# Exploring a minibinder's interface with a KaiB domain protein

The target is a KaiB domain protein: MKKLSGTGKSAPNHTVKQGEMLPTTPDINRKETETEIDETADGRWILRLYVAGQTQNSLTAFENLKKICEDYLGGKYTIEVIDLIKDPQLAKDHQIIAVPTLIRKLPVPVKKIIGNLSNTEKVLVGLDLRKVR

The starting design is an 87-residue minibinder: QIFTDLEKLYYTLVEYNQYIFDNKDTIKFYKDVKKGLKKDGKVYKPSGKGEEYYKGYPKEIKFKLSKKEIENIIKQIDEAIEQLENQ

The predicted pose of the binder on its target:
């Protein structure tokens, strides 16, 4: 099982191996999600992607998110991937009824985008990276 | 560990949704979930397009949920449908 949070650097994107397709955070983590909303001095974005296993839809969402973050945020972001197969109670605790689901924790306000993030323009609007005309 | 019916419902919705790839079918799925929960407390597995992904899943699952729990899930479903319709 691969370790902790995905970094904002060179996301893994090569041939998938079992248990290595998506970086995941440690599974036991009830307190971290609610109390780690820090105001970052660097304007670093904290993004969380909820998935259920190693599906094509999950991989597509991660790749789309990674590309948007690289294109618009440079290295000033963290993507945490949470696999609800490994931690099913988190679906209830975090009120996730669909996967993939993206939550932007920081900057406030919190944003929630459901789906595999394939419509880049709508994702950018949902993350306040592009204005609606 | 023993999961409550509410926890099982959240996971079931996530698990069923992961194989639905366009917004129209996702919206239809959640509308059907809302109807079943309101009527009988049941969720039915998706049928039609993509049904091969759900071989081995039960045709229906009854969840023993309180009225408040159902109302909360319905609110979340309504929010999801609204977001998907605006994409």
């Amino acid at each position: 099982m691969k370790k902790l949070s995905g970094t904002g650097k060179s996301a893994p994107n090569h041939t998938v191996k079992q248990g290595e397709m998506l970086p995941t955070t440690p599974d036991i983590n009830r307190k971290e999600t609610e109390t780690e909303i820090d105001e970052t001095a660097d304007g670093r974005w904290i993004l969380r992607l909820y998935v259920a296993g190693q599906t094509q839809n999950s991989l597509t969402a991660f790749e789309n998110l990674k590309k948007i973050c690289e294109d618009y945020l440079g290295g000033k972001y963290t993507i945490e991937v949470i696999d609800l197969i490994k931690d099913p109670q988190l679906a209830k605790d975090h009120q996730i009824i669909a996967v993939p689901t993206l939550i932007r924790k920081l900057p406030v306000p919190v944003k929630k985008i459901i789906g595999n993030l394939s419509n880049t323009e709508k994702v950018l609007v949902g993350l306040d990276l592009r204005k609606v005309r | 560990q023993i999961f409550t019916d509410l926890e099982k419902l959240y996971y079931t919705l996530v698990e069923y949704n992961q194989y639905i790839f366009d917004n129209k079918d996702t919206i239809k799925f959640y509308k059907d979930v809302k109807k079943g929960l309101k009527k009988d407390g049941k969720v039915y597995k998706p049928s039609g397009k993509g049904e091969e992904y759900y071989k081995g899943y039960p045709k229906e699952i009854k969840f023993k949920l309180s009225k408040k729990e159902i109302e909360n899930i319905i609110k979340q479903i309504d929010e999801a449908i609204e977001q998907l319709e605006n994409q």

## The site

The site centres on a hydrophobic target loop, Ile96 to Val99, met by the binder's helix 1 and by Tyr30 from helix 2. Helix 1 also lies against the target helix carrying Pro88 and Lys92, while binder helix 3 reaches the target strand from Lys112 to Ile114.

All structures and outcomes here come from computational prediction, not measurement. Each step mutates the incumbent, the best binder so far, and is judged against it.

## Step 1: Asn17Asp/Gln76Leu

Problem: What happens to binding when the binder carries Asn17Asp/Gln76Leu?

Solution: Predicted binding improves, and this becomes the incumbent. In helix 1, Asp17 keeps asparagine's contact with target Ala98 and its hydrogen bond to the Val99 backbone. In helix 3, Leu76 meets target Gln95 and Ile97, as glutamine does. Leucine may suit the greasy Ile97 better, but this step cannot separate the two mutations.

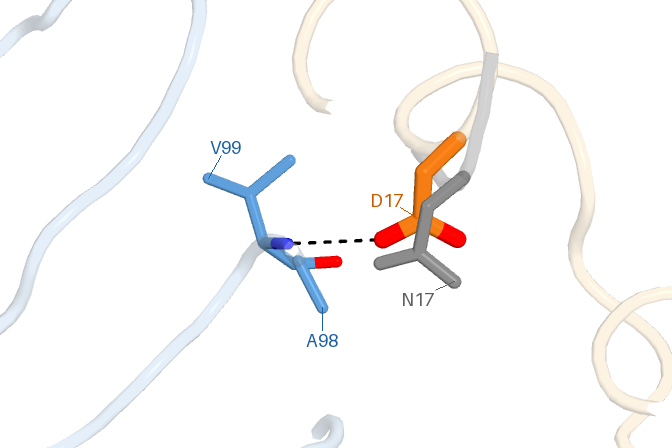
Asn17Asp beside target Ala98 and Val99, with the old side chain gray, the new one orange and target residues blue. In every panel, a dashed line is a polar contact in that particular model; the text follows the consensus of the predictions, so the two can differ.

## Step 2: Leu13Lys

Problem: Weaker or stronger: the binder with Leu13Lys?

Solution: Far weaker, by prediction. Leu13 in helix 1 only grazes target Ile97, yet the lysine variant cannot be placed reliably. A charge is probably costly beside this hydrophobic loop.

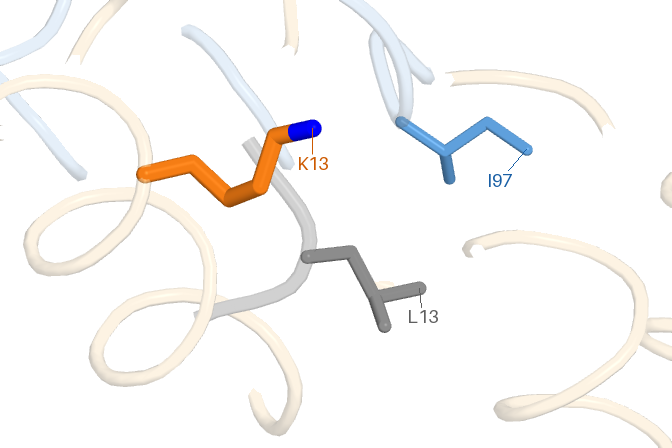
Leu13Lys overlaid on the incumbent's pose, near target Ile97.

## Step 3: Tyr11Asn/Ile73Asn

Problem: Is Tyr11Asn/Ile73Asn an upgrade?

Solution: No, a large predicted downgrade. Binder position 11 loses its hold on target Pro88, and the binder docks differently. Asn73 in helix 3 rests on target Ile97, which isoleucine only brushes, and hydrogen-bonds to Gln95 and Lys112. These bonds apparently cannot make up for losing two larger, more hydrophobic side chains.

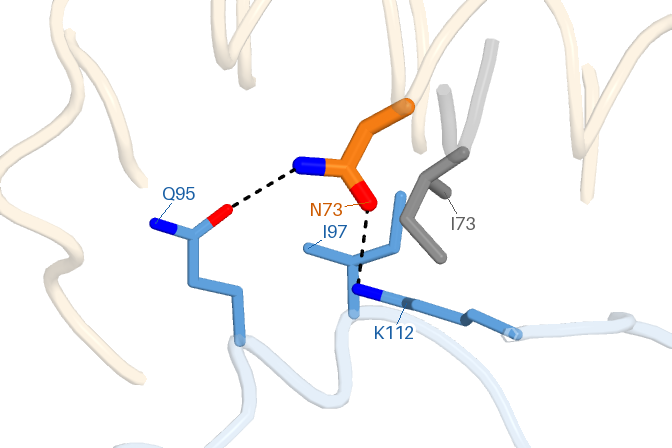
Ile73Asn with target Gln95, Ile97 and Lys112.

## Step 4: Glu7Ala/Ile77Phe

Problem: If you tried Glu7Ala/Ile77Phe, what would you anticipate?

Solution: A steep decline in predicted binding. Ala7 gives up glutamate's contact with target Lys92, while Phe77 in helix 3 presses more fully on target Ile97. The binder shifts, and its Asp17 loses the bond to target Val99. Either mutation could be responsible.

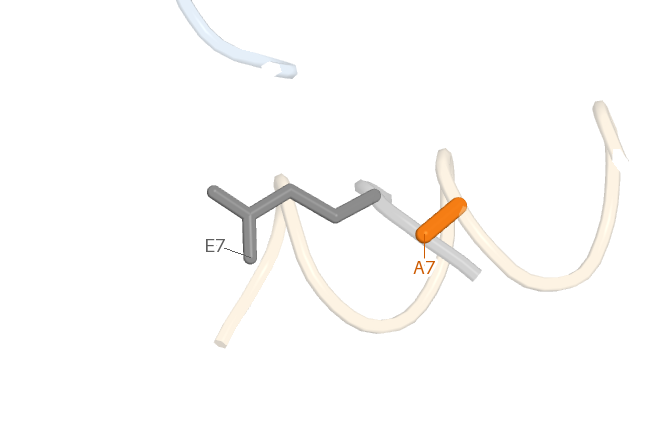
Glu7Ala, with no target residue close enough to draw.

## Step 5: Phe21Gln/Gln87Met

Problem: Is Phe21Gln/Gln87Met expected to keep, gain or lose binding?

Solution: It is expected to keep it, and the incumbent stays. Gln21 drops phenylalanine's contact with target Asn57, and Met87 trades a hydrogen bond to the backbone of target Ile114 for packing there. Both loop positions seem tolerant, unless their effects cancel.

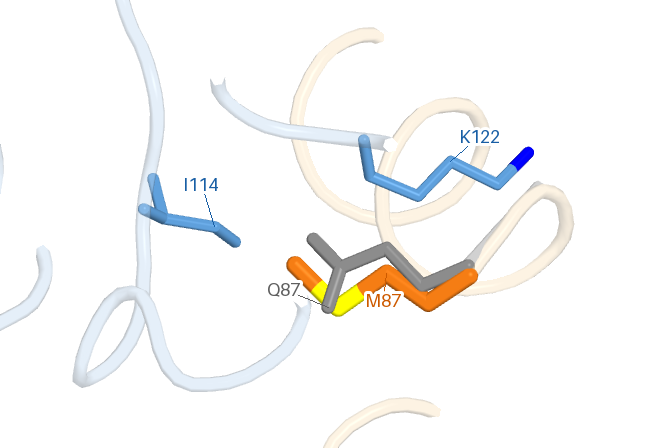
Gln87Met with target Ile114 and Lys122.

## Step 6: Glu79Met

Problem: What happens to binding with Glu79Met?

Solution: Predicted binding stays level, so the mutation is not kept. Helix 3 loses its salt bridge to target Lys112, and the binder shifts, gaining contacts with target Thr55, Ile85 and Gln89. These may compensate, or the bridge may be worth little.

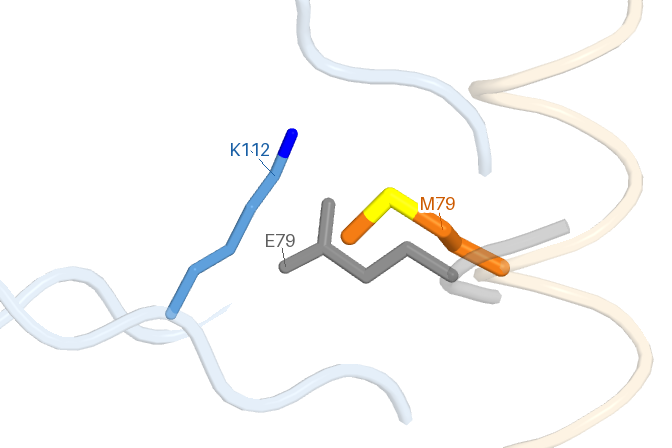
Glu79Met beside target Lys112.

## Step 7: Ala80Trp

Problem: Weaker or stronger: the binder with Ala80Trp?

Solution: Much weaker, as modelled. Ala80 in helix 3 just reaches target Ile97 and Ile114, whereas tryptophan contacts both, plus Lys112. However, the binder moves and loses hydrogen bonds to the target backbone at Val99 and Ile114, suggesting that the ring is too big.

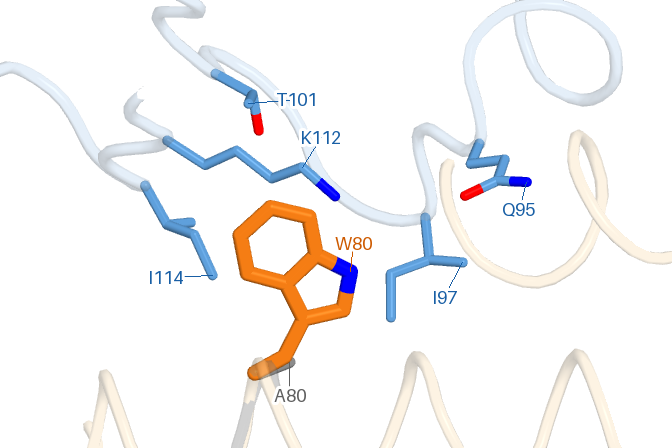
Ala80Trp among target Gln95, Ile97, Thr101, Lys112 and Ile114.

## Step 8: Glu7Met

Problem: Is Glu7Met an upgrade?

Solution: No, a severe predicted downgrade. Glu7 in helix 1 lies against target Lys92, and with methionine no convincing binding arrangement emerges. A negative charge near that lysine may matter, which would also fit step 4.

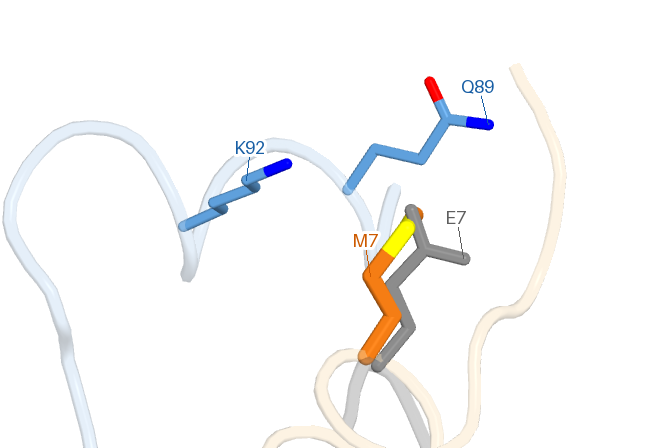
Glu7Met with target Gln89 and Lys92.

## Step 9: Gln18Val

Problem: What would you anticipate from Gln18Val?

Solution: A sharp decline in computed binding. Gln18 in helix 1 rests on target Thr55, while the valine variant's placement is uncertain. Short, branched valine may lack the reach or polarity needed here, and it generally suits helices less well.

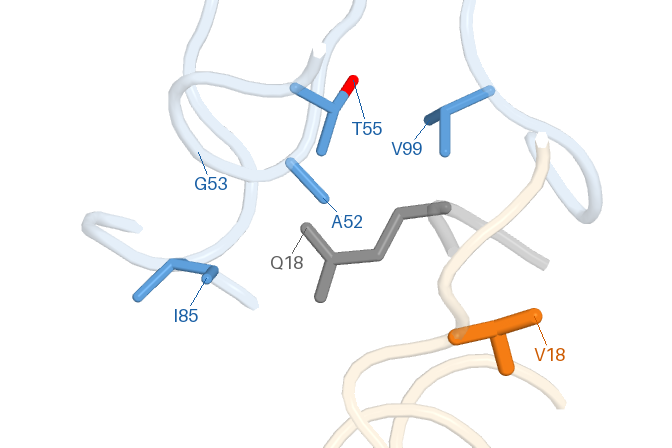
Gln18Val overlaid on the incumbent's pose, near target Ala52, Thr55, Ile85 and Val99.

## Step 10: Val14Leu/Asp17Met

Problem: Should Val14Leu/Asp17Met keep, gain or lose binding?

Solution: It is predicted to lose binding. Leu14 in helix 1 retains target Ala52 and Leu84 but exchanges Val99 for Pro88. Met17 touches target Ala98 and Val99 without aspartate's hydrogen bond to the backbone. That loss is a plausible cause, though the larger leucine could also contribute.

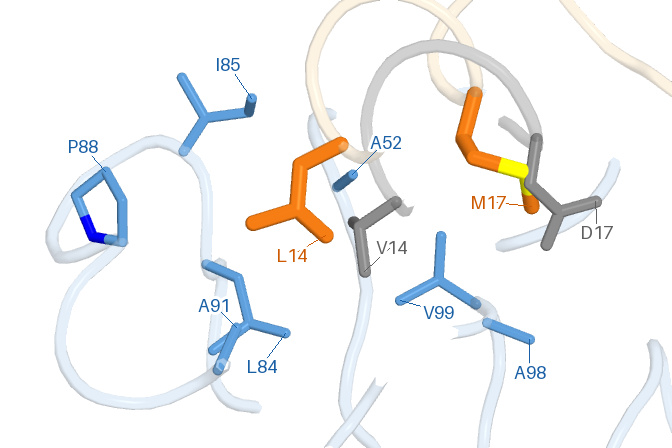
Val14Leu/Asp17Met with target Ala52, Leu84, Pro88, Ala98 and Val99.

## Step 11: Asp17Asn

Problem: What happens to binding when the binder carries Asp17Asn?

Solution: Predicted binding improves, giving a new incumbent. The restored Asn17 keeps the contact with target Ala98 and the bond to Val99. Elsewhere, binder Phe3 gains target Gln89 and the Phe21 backbone bonds to target Asn57, though helix 3 loses some packing. A neutral amide may sit against the target backbone more comfortably than a charge.

Only Gln76Leu now differs from the start, so it earns the credit for step 1.

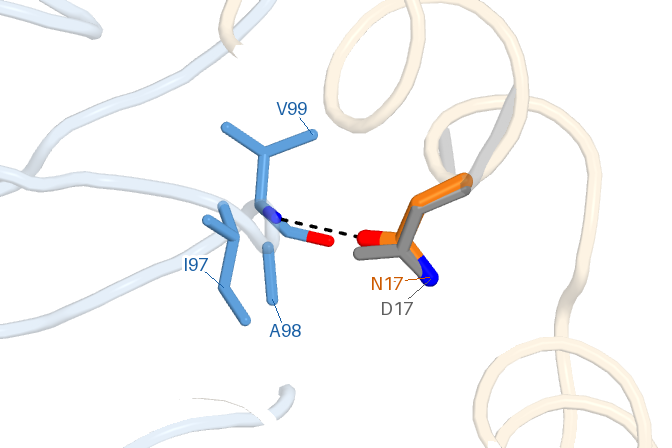
Asp17Asn with target Ile97, Ala98 and Val99.

## Step 12: Leu76Phe

Problem: Weaker or stronger: the binder with Leu76Phe?

Solution: Far weaker, by prediction. Phe76 keeps leucine's contact with target Ile97 and adds Gln95, but the binder shifts, parting its Phe3 from target Gln89 and its Val14 from target Ile96. The rigid ring probably needs more room than leucine.

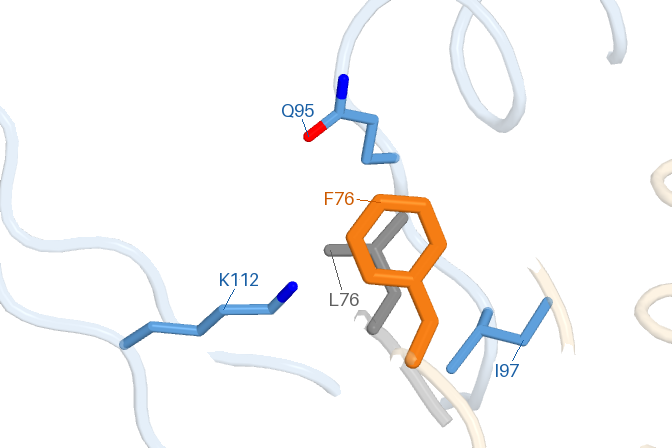
Leu76Phe with target Gln95, Ile97 and Lys112.

## Step 13: Asn17Gln

Problem: Is Asn17Gln an upgrade?

Solution: No, more of a predicted sidegrade, and Asn17 stays. Glutamine hydrogen-bonds to the target backbone at Ile97 as well as Val99, and its packing moves from Ala98 to Val99. Either neutral amide seems to serve.

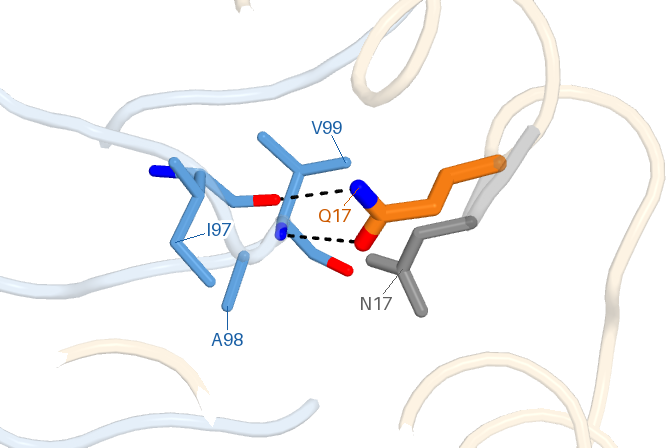
Asn17Gln with target Ile97, Ala98 and Val99.

## Step 14: Tyr10Val

Problem: If you tried Tyr10Val, what would you anticipate?

Solution: A large decline in modelled binding. Tyr10 in helix 1 spans target Ala91, Lys92, Gln95 and Ile97. Valine merely skims target Ala91 and Ile96, and the binder shifts. It is probably too small to cover this surface.

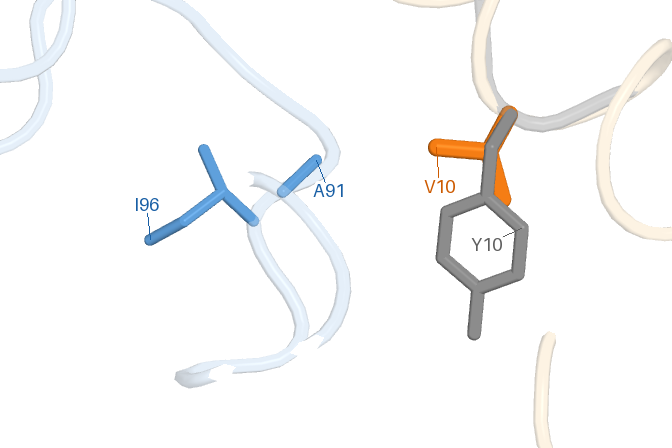
Tyr10Val with target Ala91 and Ile96.

## Step 15: Ala80Val

Problem: Is Ala80Val expected to keep, gain or lose binding?

Solution: It is expected to gain binding and becomes the incumbent. Val80 turns alanine's glancing contacts with target Ile97 and Ile114 into proper packing and adds Ala98. Nearby, binder Ile77 settles against target Ile97, and Glu79 forms a salt bridge with target Lys112. Valine appears to fill a space that tryptophan overfills.

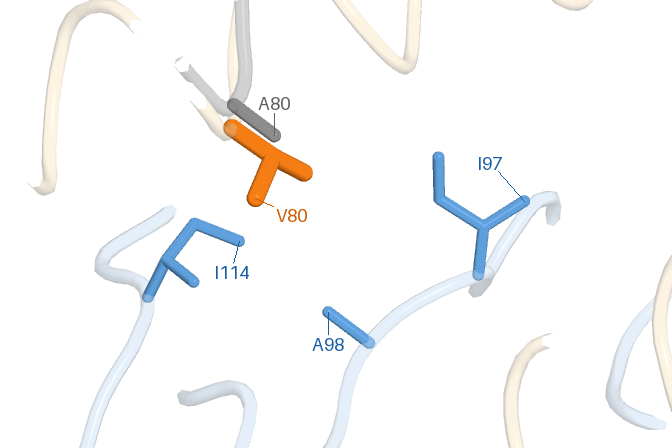
Ala80Val with target Ile97, Ala98 and Ile114.

## Step 16: Gln18Val/Gln83Met

Problem: What happens to binding with Gln18Val/Gln83Met?

Solution: Predicted binding deteriorates greatly. Val18 makes only faint contacts where glutamine rests on target Ala52. Met83 in helix 3 still touches target Lys112 and Ile114 but lacks glutamine's hydrogen bonds to their backbone. Since Gln18Val alone does badly in step 9, the cost of Gln83Met is unclear.

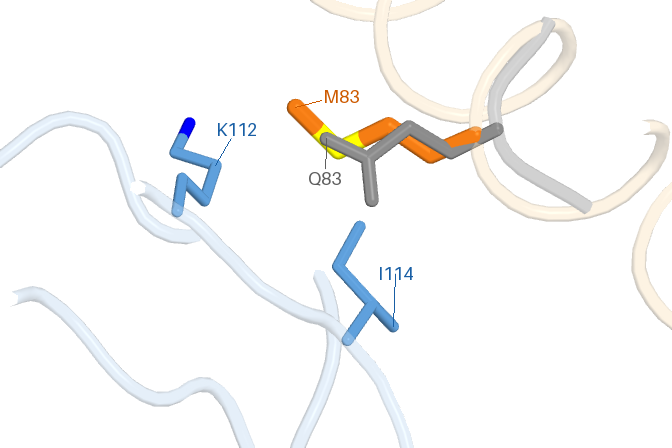
Gln83Met with target Lys112 and Ile114.

## Step 17: Tyr10Phe

Problem: Is Tyr10Phe an upgrade?

Solution: No, a predicted sidegrade, so Tyr10 stays. Phenylalanine keeps all of tyrosine's partners and adds target Ile96. Together with step 14, this suggests that the ring matters and the hydroxyl is dispensable.

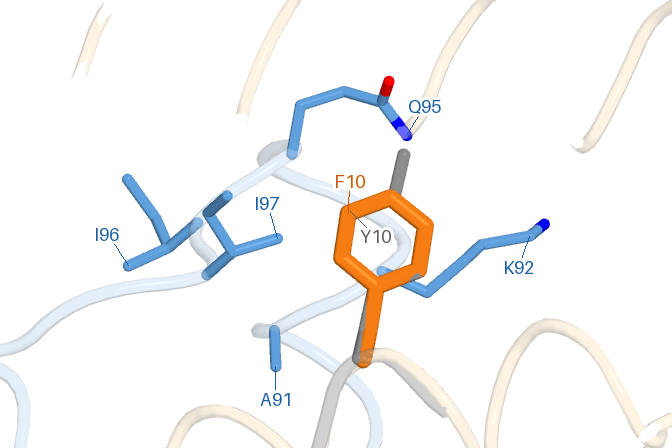
Tyr10Phe with target Ala91, Lys92, Gln95, Ile96 and Ile97.

## The final design: Gln76Leu/Ala80Val

The best design is the incumbent from step 15: QIFTDLEKLYYTLVEYNQYIFDNKDTIKFYKDVKKGLKKDGKVYKPSGKGEEYYKGYPKEIKFKLSKKEIENIIKLIDEVIEQLENQ

It is predicted to bind far better than the start, with a confidently modelled interface. Both retained mutations sit in helix 3 and touch target Ile97.

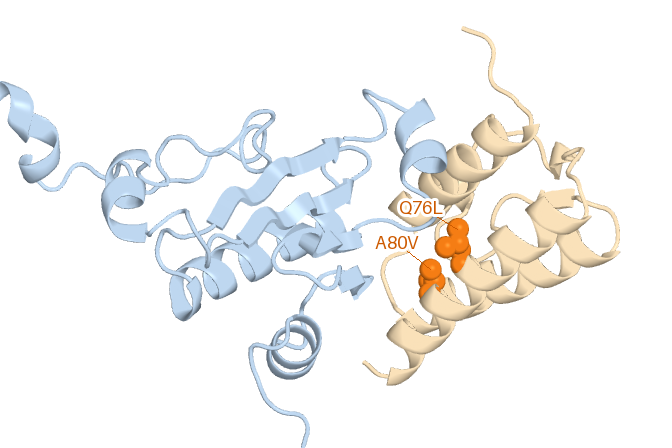
The final complex, with the target pale blue, the binder pale orange and binder Leu76 and Val80 as orange spheres.

## What this target wants

The predictions favor a closely fitted hydrophobic surround for target Ile97, built from binder Tyr10, Leu13, Val14, Tyr30, Leu76, Ile77 and Val80. Size matters within it: position 10 does best with an aromatic ring, 76 with leucine and 80 with valine.

Among the binder's polar residues, they favor a neutral amide at 17 to bond with the backbone of target Val99, glutamate at 7 beside target Lys92, and glutamine over valine at 18. Binder Tyr30 and Gln83 also bond to the target backbone, though neither is tested alone. Binder positions 21, 79 and 87 look more forgiving.

The changes to avoid in the binder are lysine at 13, methionine at 7, valine at 10 or 18, and bulky rings at 76 or 80. Those rings add contacts locally, but in the models they displace the binder and cost it contacts elsewhere.